Nanobody designs against a Bacteroidota response regulator receiver domain-containing protein

Target sequence: MLYHNILLIDDDEDDLEIFQAALQSVTSSVECKTFVKASEALLKLTSKTLIPDLIFLDLNMPVISGQEFLMTIKKDEFLRDIPVIVFSTSSSSRTAEEARNLGAHAFVTKPDNFEDFKRILKSYLGLS

Starting nanobody, numbered sequentially along the chain: QVQLVESGGGSVQAGGSLRLSCAASGSTSGIANMAWFRQAPGKGREGVAVINLFTYYADAVKGRFTISQDNAKNTLYLQMNSLKPEDTAMYYCAALLFLLVGDGAYFPELYDYWGQGTQVTVSS

Modelled complex:
Amino acid sequence: MLYHNILLIDDDEDDLEIFQAALQSVTSSVECKTFVKASEALLKLTSKTLIPDLIFLDLNMPVISGQEFLMTIKKDEFLRDIPVIVFSTSSSSRTAEEARNLGAHAFVTKPDNFEDFKRILKSYLGLS
Amino acid sequence: QVQLVESGGGSVQAGGSLRLSCAASGSTSGIANMAWFRQAPGKGREGVAVINLFTYYADAVKGRFTISQDNAKNTLYLQMNSLKPEDTAMYYCAALLFLLVGDGAYFPELYDYWGQGTQVTVSS
Repeated sequence: MLYHNILLIDDDEDDLEIFQAALQSVTSSVECKTFVKASEALLKLTSKTLIPDLIFLDLNMPVISGQEFLMTIKKDEFLRDIPVIVFSTSSSSRTAEEARNLGAHAFVTKPDNFEDFKRILKSYLGLS
Repeated sequence: QVQLVESGGGSVQAGGSLRLSCAASGSTSGIANMAWFRQAPGKGREGVAVINLFTYYADAVKGRFTISQDNAKNTLYLQMNSLKPEDTAMYYCAALLFLLVGDGAYFPELYDYWGQGTQVTVSS
């Protein structure tokens, strides 16, 4: 309802597939674009060819890390207002605090089962 | 700023029940996580229960304790049933202005605001 165009950035194609399956099971009214490479997502965002209203971001990616991606978009006057939800396999307090300090809206430890993915997505998308 | 005030602590015999309350006031609209922590003498603060998008419980209290909220009253509750002597501790209400989902929600160092605590003593 609040979100119509979601961007998912994660270098793990299995995680992308699980996320997309969970999203399709809880809603049919949200578009999701996925990227394995943060650099490709950044190019589309800065050129305005992609205008998401919500970003899900994995932190551990090669070449451009999720931290670098987050820093880059939060410095941009146009992009900084897009909420970013960080998904991470790490549950350390240090990683969560870093994401908060870089301007993330939320920090989520990646769930290890499909039902929890669905519950997380329902909660964010059902904010009404 | 957020102020948190706990109440409902006290002494009870093993097997008994207590209900803790935490009244939140001030700039509460940004609160994303609320939690109960506890600290026994000589030990660190440990997470007991967290409420955000989900409810989470420490293994030691699952099935006995229930966390809940009344948003109209800005009040967090902890219903504690089947109390044991090892539940004896100072219980703290905590609030966090950042949404944490998963194991990280139990780390006390991440929480922004804390109450003064309410003592729970369970006698055998």

No binding experiment supports what follows; the structures and outcomes are all computed predictions.

1. What does Phe107→Leu, in the nanobody's CDR3, do to the starting design? Predicted affinity falls, so the starting design remains the current lead. The phenylalanine rests against target Ser93, and so does the leucine that replaces it. Because the partner is the same, the contacts alone do not explain the loss, though a branched aliphatic side chain may sit less comfortably than a flat ring beside this small polar residue.

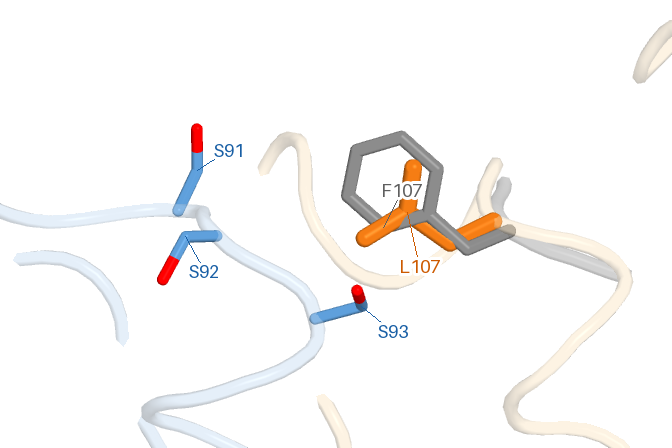
Nanobody Phe107→Leu, with the old side chain in gray, the new one in orange, and target Ser91, Ser92 and Ser93 in blue. Dashes in these pictures mark polar contacts in a single prediction; only those that persist from model to model count as bonds in the text.

2. How does the design fare with Leu53→Phe in CDR2? Predicted affinity is about the same, and the mutation is not carried forward. Leucine lies against Ser123 on a target helix, while the larger phenylalanine also reaches target Tyr124. There appears to be room for a ring here, but the extra reach brings no clear benefit.

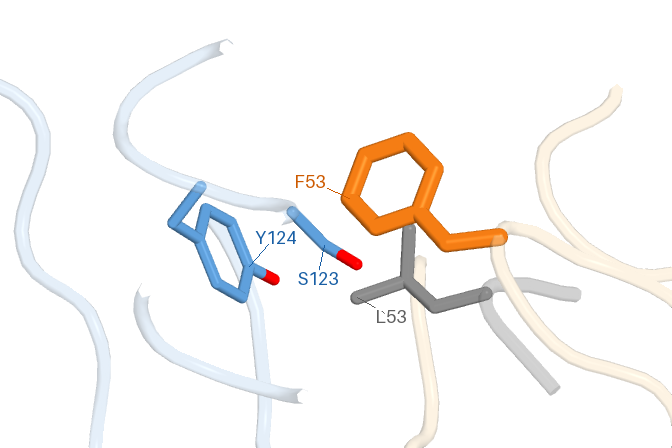
Nanobody Leu53→Phe beside target Ser123 and Tyr124.

3. What follows from Gly102→Tyr in CDR3? The mutation is predicted to destabilize the complex and is set aside. Glycine only grazes target Thr109, and tyrosine does no more despite its size. Elsewhere, nanobody Leu53 meets target Ile120, nanobody Phe54 meets target Asp116, and nanobody Leu110 gains a backbone hydrogen bond with target Arg100. These gains do not account for the result; one possibility is that the loop needs the backbone freedom of glycine.

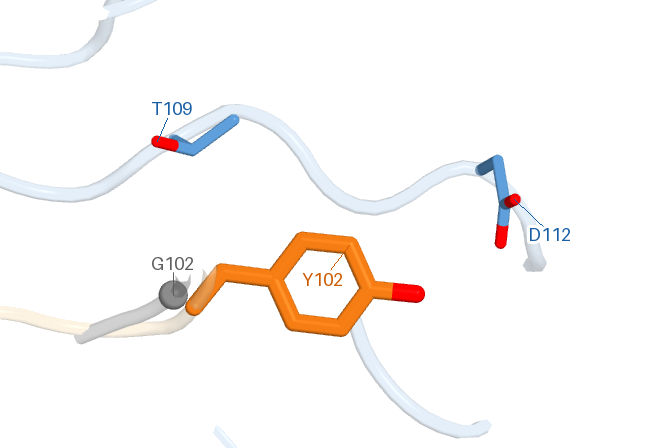
Nanobody Gly102→Tyr with target Thr109 and Asp112.

4. Does Phe107→Ile in CDR3 change the prediction? Yes, predicted affinity falls sharply, and the current lead stands. Isoleucine touches target Ser93 just as phenylalanine and leucine do, so the size of the drop is not evident from the contacts. Neither aliphatic residue offers the serine a polar partner, and isoleucine's branch next to the backbone may also restrict the shape of the loop.

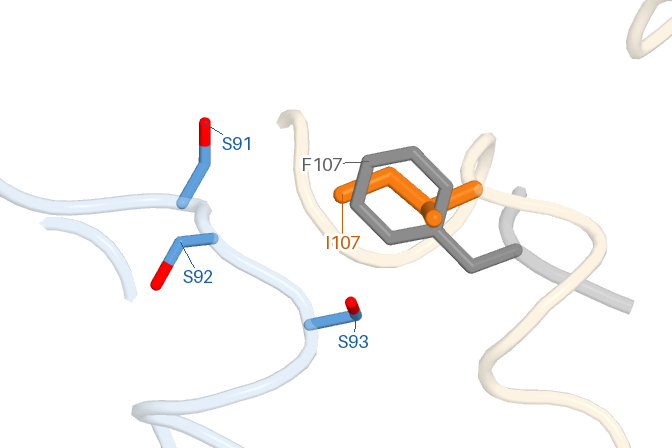
Nanobody Phe107→Ile near target Ser91, Ser92 and Ser93.

5. What is the effect of Glu109→Ser in CDR3? This design has lower predicted affinity and is not kept. Glutamate forms a hydrogen bond with target Ser93, which the shorter serine scarcely reaches. Nanobody Leu53 gains a backbone hydrogen bond with target Arg119, and nanobody Phe54 gains contact with target Asp116, but in this design they seem not to make up for the lost polar link to target Ser93.

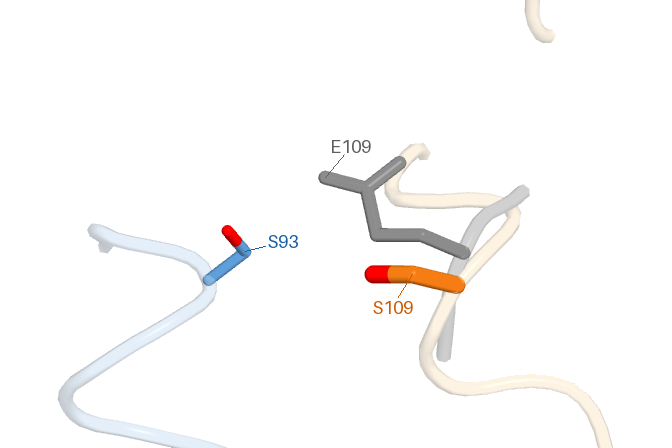
Nanobody Glu109→Ser and target Ser93.

6. How does the complex respond to Leu100→Gly in CDR3? The mutation is predicted to destabilize it severely, so leucine stays. In the current lead, this leucine leans on Phe107 in a target strand. With glycine, the nanobody cannot be placed reliably, and there are no new contacts to interpret. Removing a hydrophobic side chain while loosening the backbone could plausibly unsettle this whole stretch of CDR3.

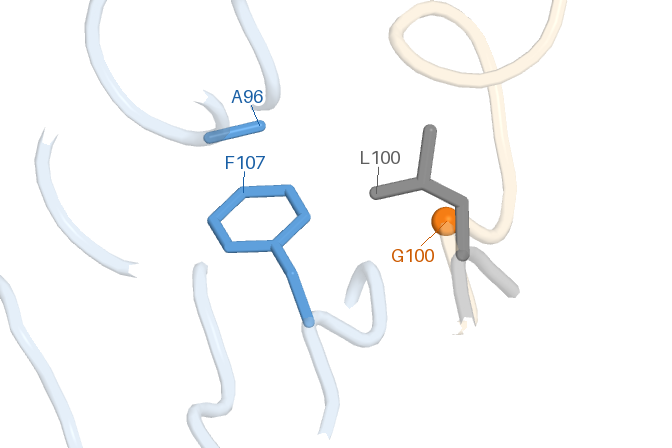
Nanobody Leu100→Gly with target Ala96 and Phe107.

7. What happens with Asp103→Val in CDR3? Predicted affinity holds roughly steady, and the current lead is unchanged. Aspartate brushes target Ser91 and Thr109. Valine settles more fully against target Ser91, while nanobody Val101 picks up contact with target Ile120. Since a charged and a nonpolar residue perform similarly, the charge at this position probably contributes little on balance.

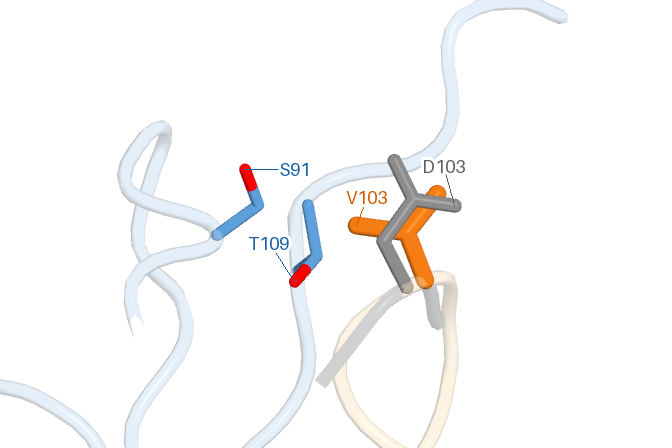
Nanobody Asp103→Val beside target Ser91 and Thr109.

8. Where does Gly104→Tyr in CDR3 leave the design? Its predicted affinity falls, and glycine is retained. Glycine hardly meets target Ser91, whereas tyrosine lies against target Ser90, Ser91, Phe107, Val108 and Thr109 and hydrogen-bonds to the backbone of that Ser90. Nanobody Asp103 also gains a backbone hydrogen bond with target Thr109, and nanobody Phe107 reaches target Ser91. However, nanobody Leu100 loses its contact with target Phe107. The new ring may rearrange the loop at the expense of packing that matters more than what it adds.

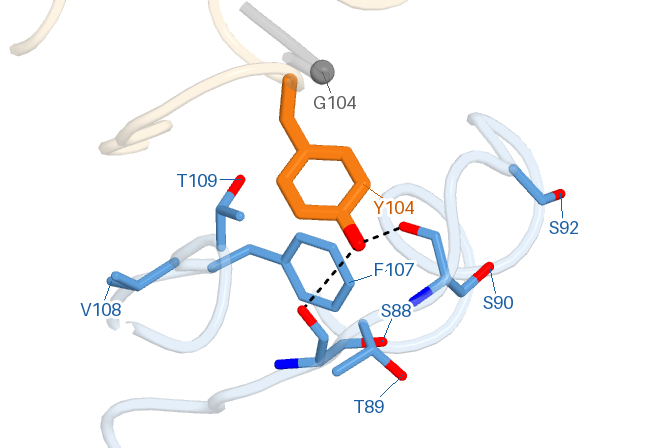
Nanobody Gly104→Tyr among target residues including Ser90, Phe107, Val108 and Thr109.

9. What comes of Val101→Asp in CDR3? It is predicted to destabilize the complex and is dropped. Both residues make backbone-to-backbone hydrogen bonds with target Phe107 and Thr109 and lie against target Val108, and aspartate adds a hydrogen bond to target Tyr124. The strand pairing survives, which points to the side chain. Stripping water from a carboxylate in these largely nonpolar surroundings probably costs more than the new bond returns.

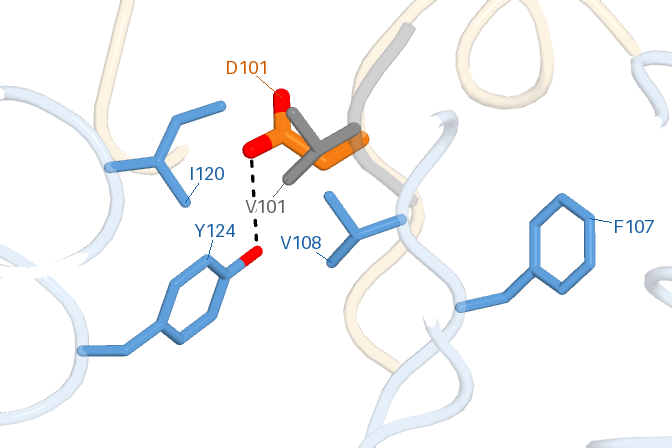
Nanobody Val101→Asp with target Phe107, Val108, Ile120 and Tyr124.

10. How does Leu53→Val in CDR2 compare with the current lead? Predicted affinity falls, so leucine remains. Valine keeps the contact with target Ser123 and adds target Arg119. Nanobody Phe54 also meets target Asp116, and nanobody Leu110 gains a backbone hydrogen bond with target Arg100. Nothing in these contacts explains a loss. Given that phenylalanine is tolerated here, valine may be too short, or branched too near the backbone, to fit the helix as well.

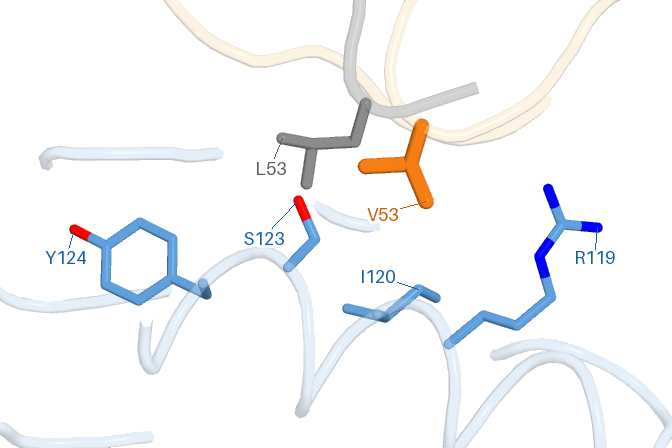
Nanobody Leu53→Val near target Arg119, Ile120, Ser123 and Tyr124.

11. What does Phe54→Tyr in CDR2 bring? It brings a large fall in predicted affinity and is not adopted. Phenylalanine sits against target Arg119 and Ile120, but the tyrosine design yields no dependable bound arrangement. The only chemical difference is a hydroxyl at the tip of the ring, which suggests that the site accepts added length or polarity poorly.

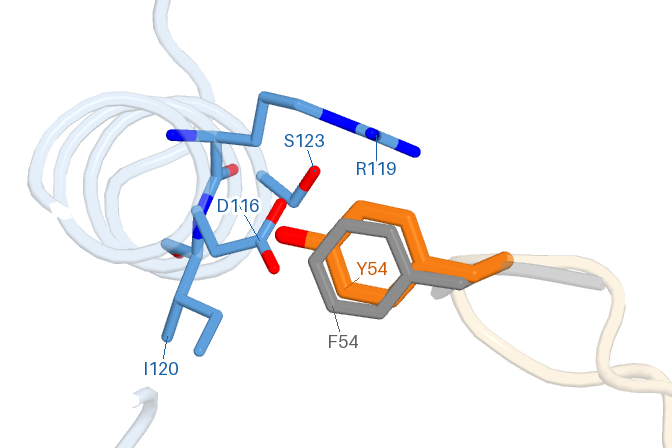
Nanobody Phe54→Tyr with target Asp116, Arg119, Ile120 and Ser123.

12. What is the result of Phe54→Leu in CDR2? Predicted affinity rises, and this design becomes the current lead. Leucine keeps the contacts with target Arg119 and Ile120, and nanobody Val101 now also reaches target Ile120. A smaller nonpolar side chain may fit more easily against the isoleucine and the aliphatic part of the arginine, a reading consistent with the result for the longer, more polar tyrosine.

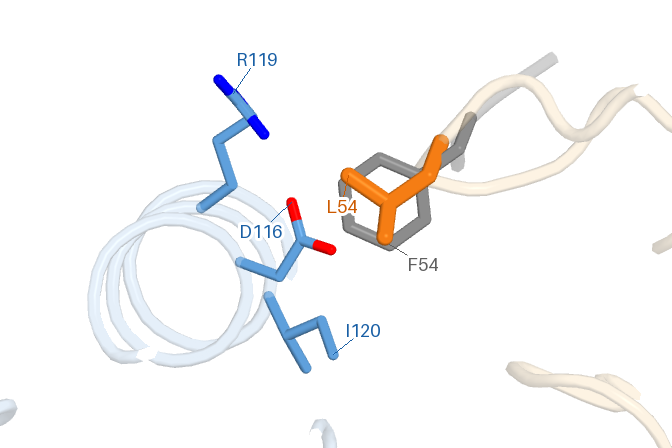
Nanobody Phe54→Leu with target Asp116, Arg119 and Ile120.

13. With nanobody Leu54 in place, how does Leu97→Tyr in CDR3 perform? The mutation is predicted to destabilize the complex, and it is left behind. Leucine makes only glancing contact with target Arg100, and tyrosine has no persistent contact with the target. So small a change at the interface explains little; the leucine may instead help support the conformation of CDR3.

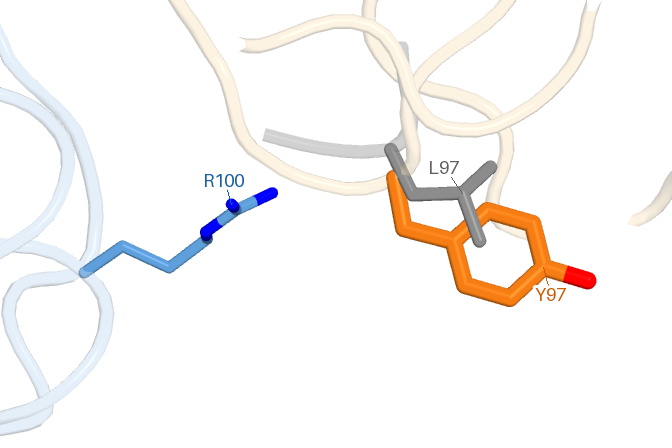
Nanobody Leu97→Tyr and target Arg100.

14. How does Phe107→Asp in CDR3 affect the complex? It is predicted to stabilize it, and the mutation joins Leu54 in the current lead. Before the change, the phenylalanine lies against target Ser92 and Ser93. Aspartate stays against target Ser93 and forms a hydrogen bond with it, while nanobody Glu109 gives up its own bond to that serine. A short carboxylate appears to suit this serine-rich patch, offering an acceptor that the phenylalanine, leucine and isoleucine side chains lack.

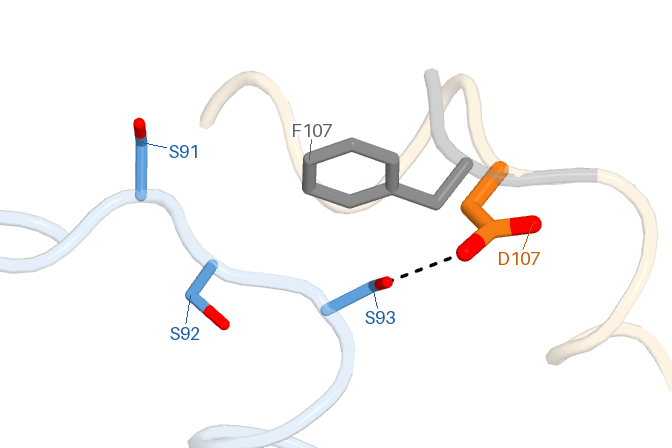
Nanobody Phe107→Asp beside target Ser91, Ser92 and Ser93.

15. Does Thr28→Ile in CDR1 change the prediction? Predicted affinity is essentially unmoved, and threonine stays. Neither residue makes lasting contact with the target. Nanobody Asp103 gains contact with target Ser91, but to no evident effect. A neutral result is reasonable for a position that lies away from the interface.

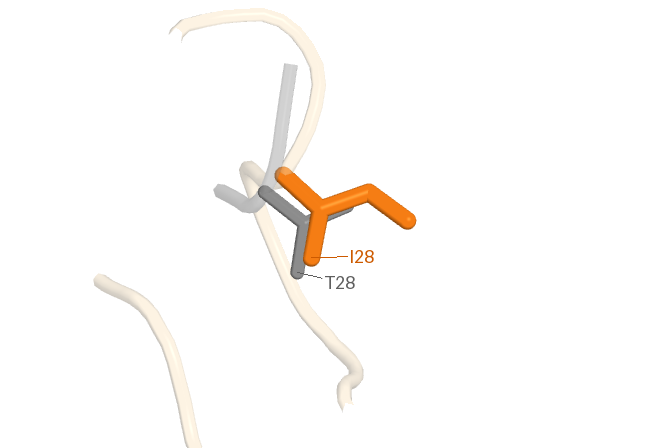
Nanobody Thr28→Ile, with no target residue near enough to be drawn.

16. What happens when CDR3 carries Leu99→Tyr? The complex is predicted to be about as stable as before, so the current lead keeps leucine. Both residues contact target Ala106 and Tyr124 and pair through the backbone with target Phe107. Tyrosine also reaches target His105, and nanobody Phe98 gains contact with target Ala104. The shared backbone bond and packing seem to supply most of what this position contributes.

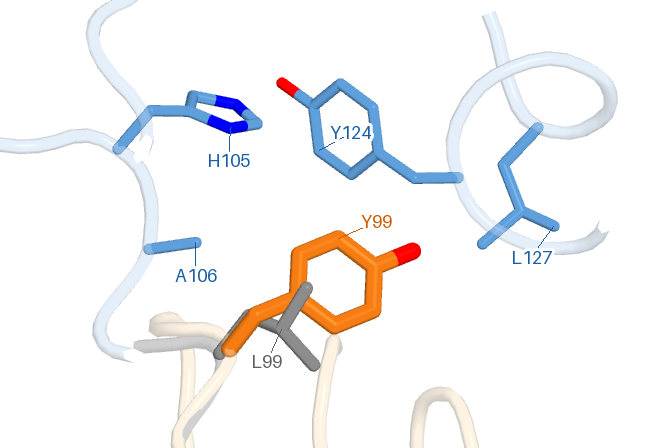
Nanobody Leu99→Tyr with target His105, Ala106, Tyr124 and Leu127.

17. How does the design fare with Phe98→Trp in CDR3? Its predicted affinity rises, making it the current lead. Phenylalanine lies against target Arg100, His105, Ala106 and Phe107. Tryptophan keeps these partners, extends to target Ala96, and hydrogen-bonds to the target backbone at Ala104 and His105. Nanobody Leu100 also regains contact with target Phe107, which is absent in the preceding lead. The indole probably helps by filling more of the space between helix and strand while supplying an NH donor that phenylalanine lacks.

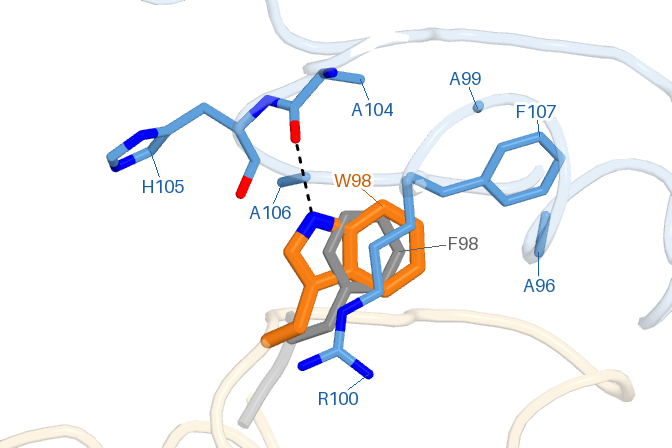
Nanobody Phe98→Trp among target residues including Ala96, Arg100, Ala104, His105, Ala106 and Phe107.

18. What is the effect of Asp112→Ser in CDR3? Predicted affinity falls, and aspartate is retained. The aspartate forms a salt bridge with target Arg100, whereas serine keeps no stable contact with the target. Losing the charge pair is the likely cause, since a short neutral hydroxyl is a poor substitute for a carboxylate facing an arginine.

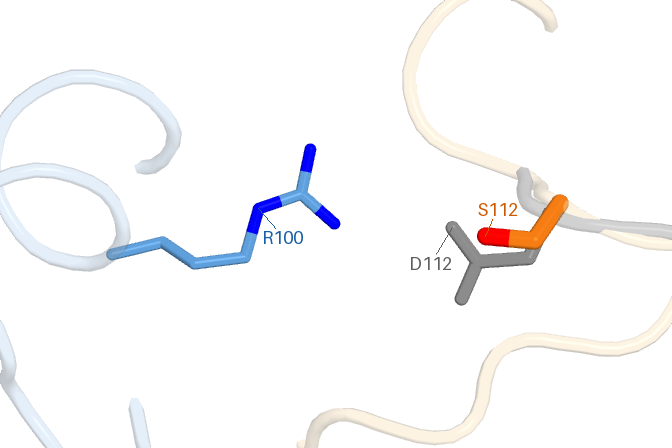
Nanobody Asp112→Ser and target Arg100.

The best design overall is design 17, which combines Phe54→Leu, Phe98→Trp and Phe107→Asp. Its predicted affinity is far above that of the starting nanobody, and its interface is modelled with confidence.

Final sequence: QVQLVESGGGSVQAGGSLRLSCAASGSTSGIANMAWFRQAPGKGREGVAVINLLTYYADAVKGRFTISQDNAKNTLYLQMNSLKPEDTAMYYCAALLWLLVGDGAYDPELYDYWGQGTQVTVSS

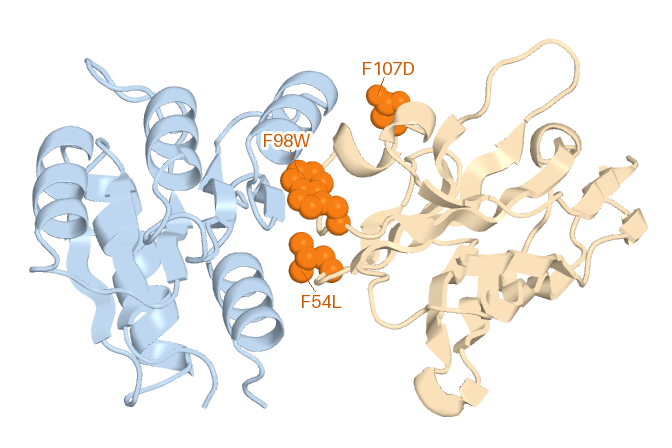
The whole final complex, with the target in pale blue, the nanobody in pale orange, and the side chains that differ from the start as orange spheres.

Against this target, the predictions favor a CDR3 that runs along the strand from target Ala106 to Thr109. Nanobody Leu99 and Val101 pair with that strand through their backbones, and nanobody Leu100 covers target Phe107. Nonpolar side chains suit this stretch, although position 99 also accepts tyrosine. At nanobody position 98, tryptophan is preferred, combining broad packing with hydrogen bonding to the target backbone.

Around this core, the predictions favor acidic residues with specific partners: nanobody Asp107 for target Ser93 and nanobody Asp112 for target Arg100. Nanobody Leu110 rests on target Ser93 and Glu97, though no mutation tests its importance. Against the helix spanning target Asp116 to Tyr124, CDR2 does best with leucine or phenylalanine at position 53 and leucine at position 54.

The nanobody substitutions to avoid, by these predictions, are valine at 53, tyrosine at 54 or 97, glycine at 100, aspartate at 101, tyrosine in place of Gly102 or Gly104, leucine or isoleucine at 107, and serine at 112. Serine at 109 is also disfavored, at least while position 107 is phenylalanine. Added contacts alone do not reliably raise predicted affinity; the gains come where a side chain's size and polarity appear to match the target surface it faces.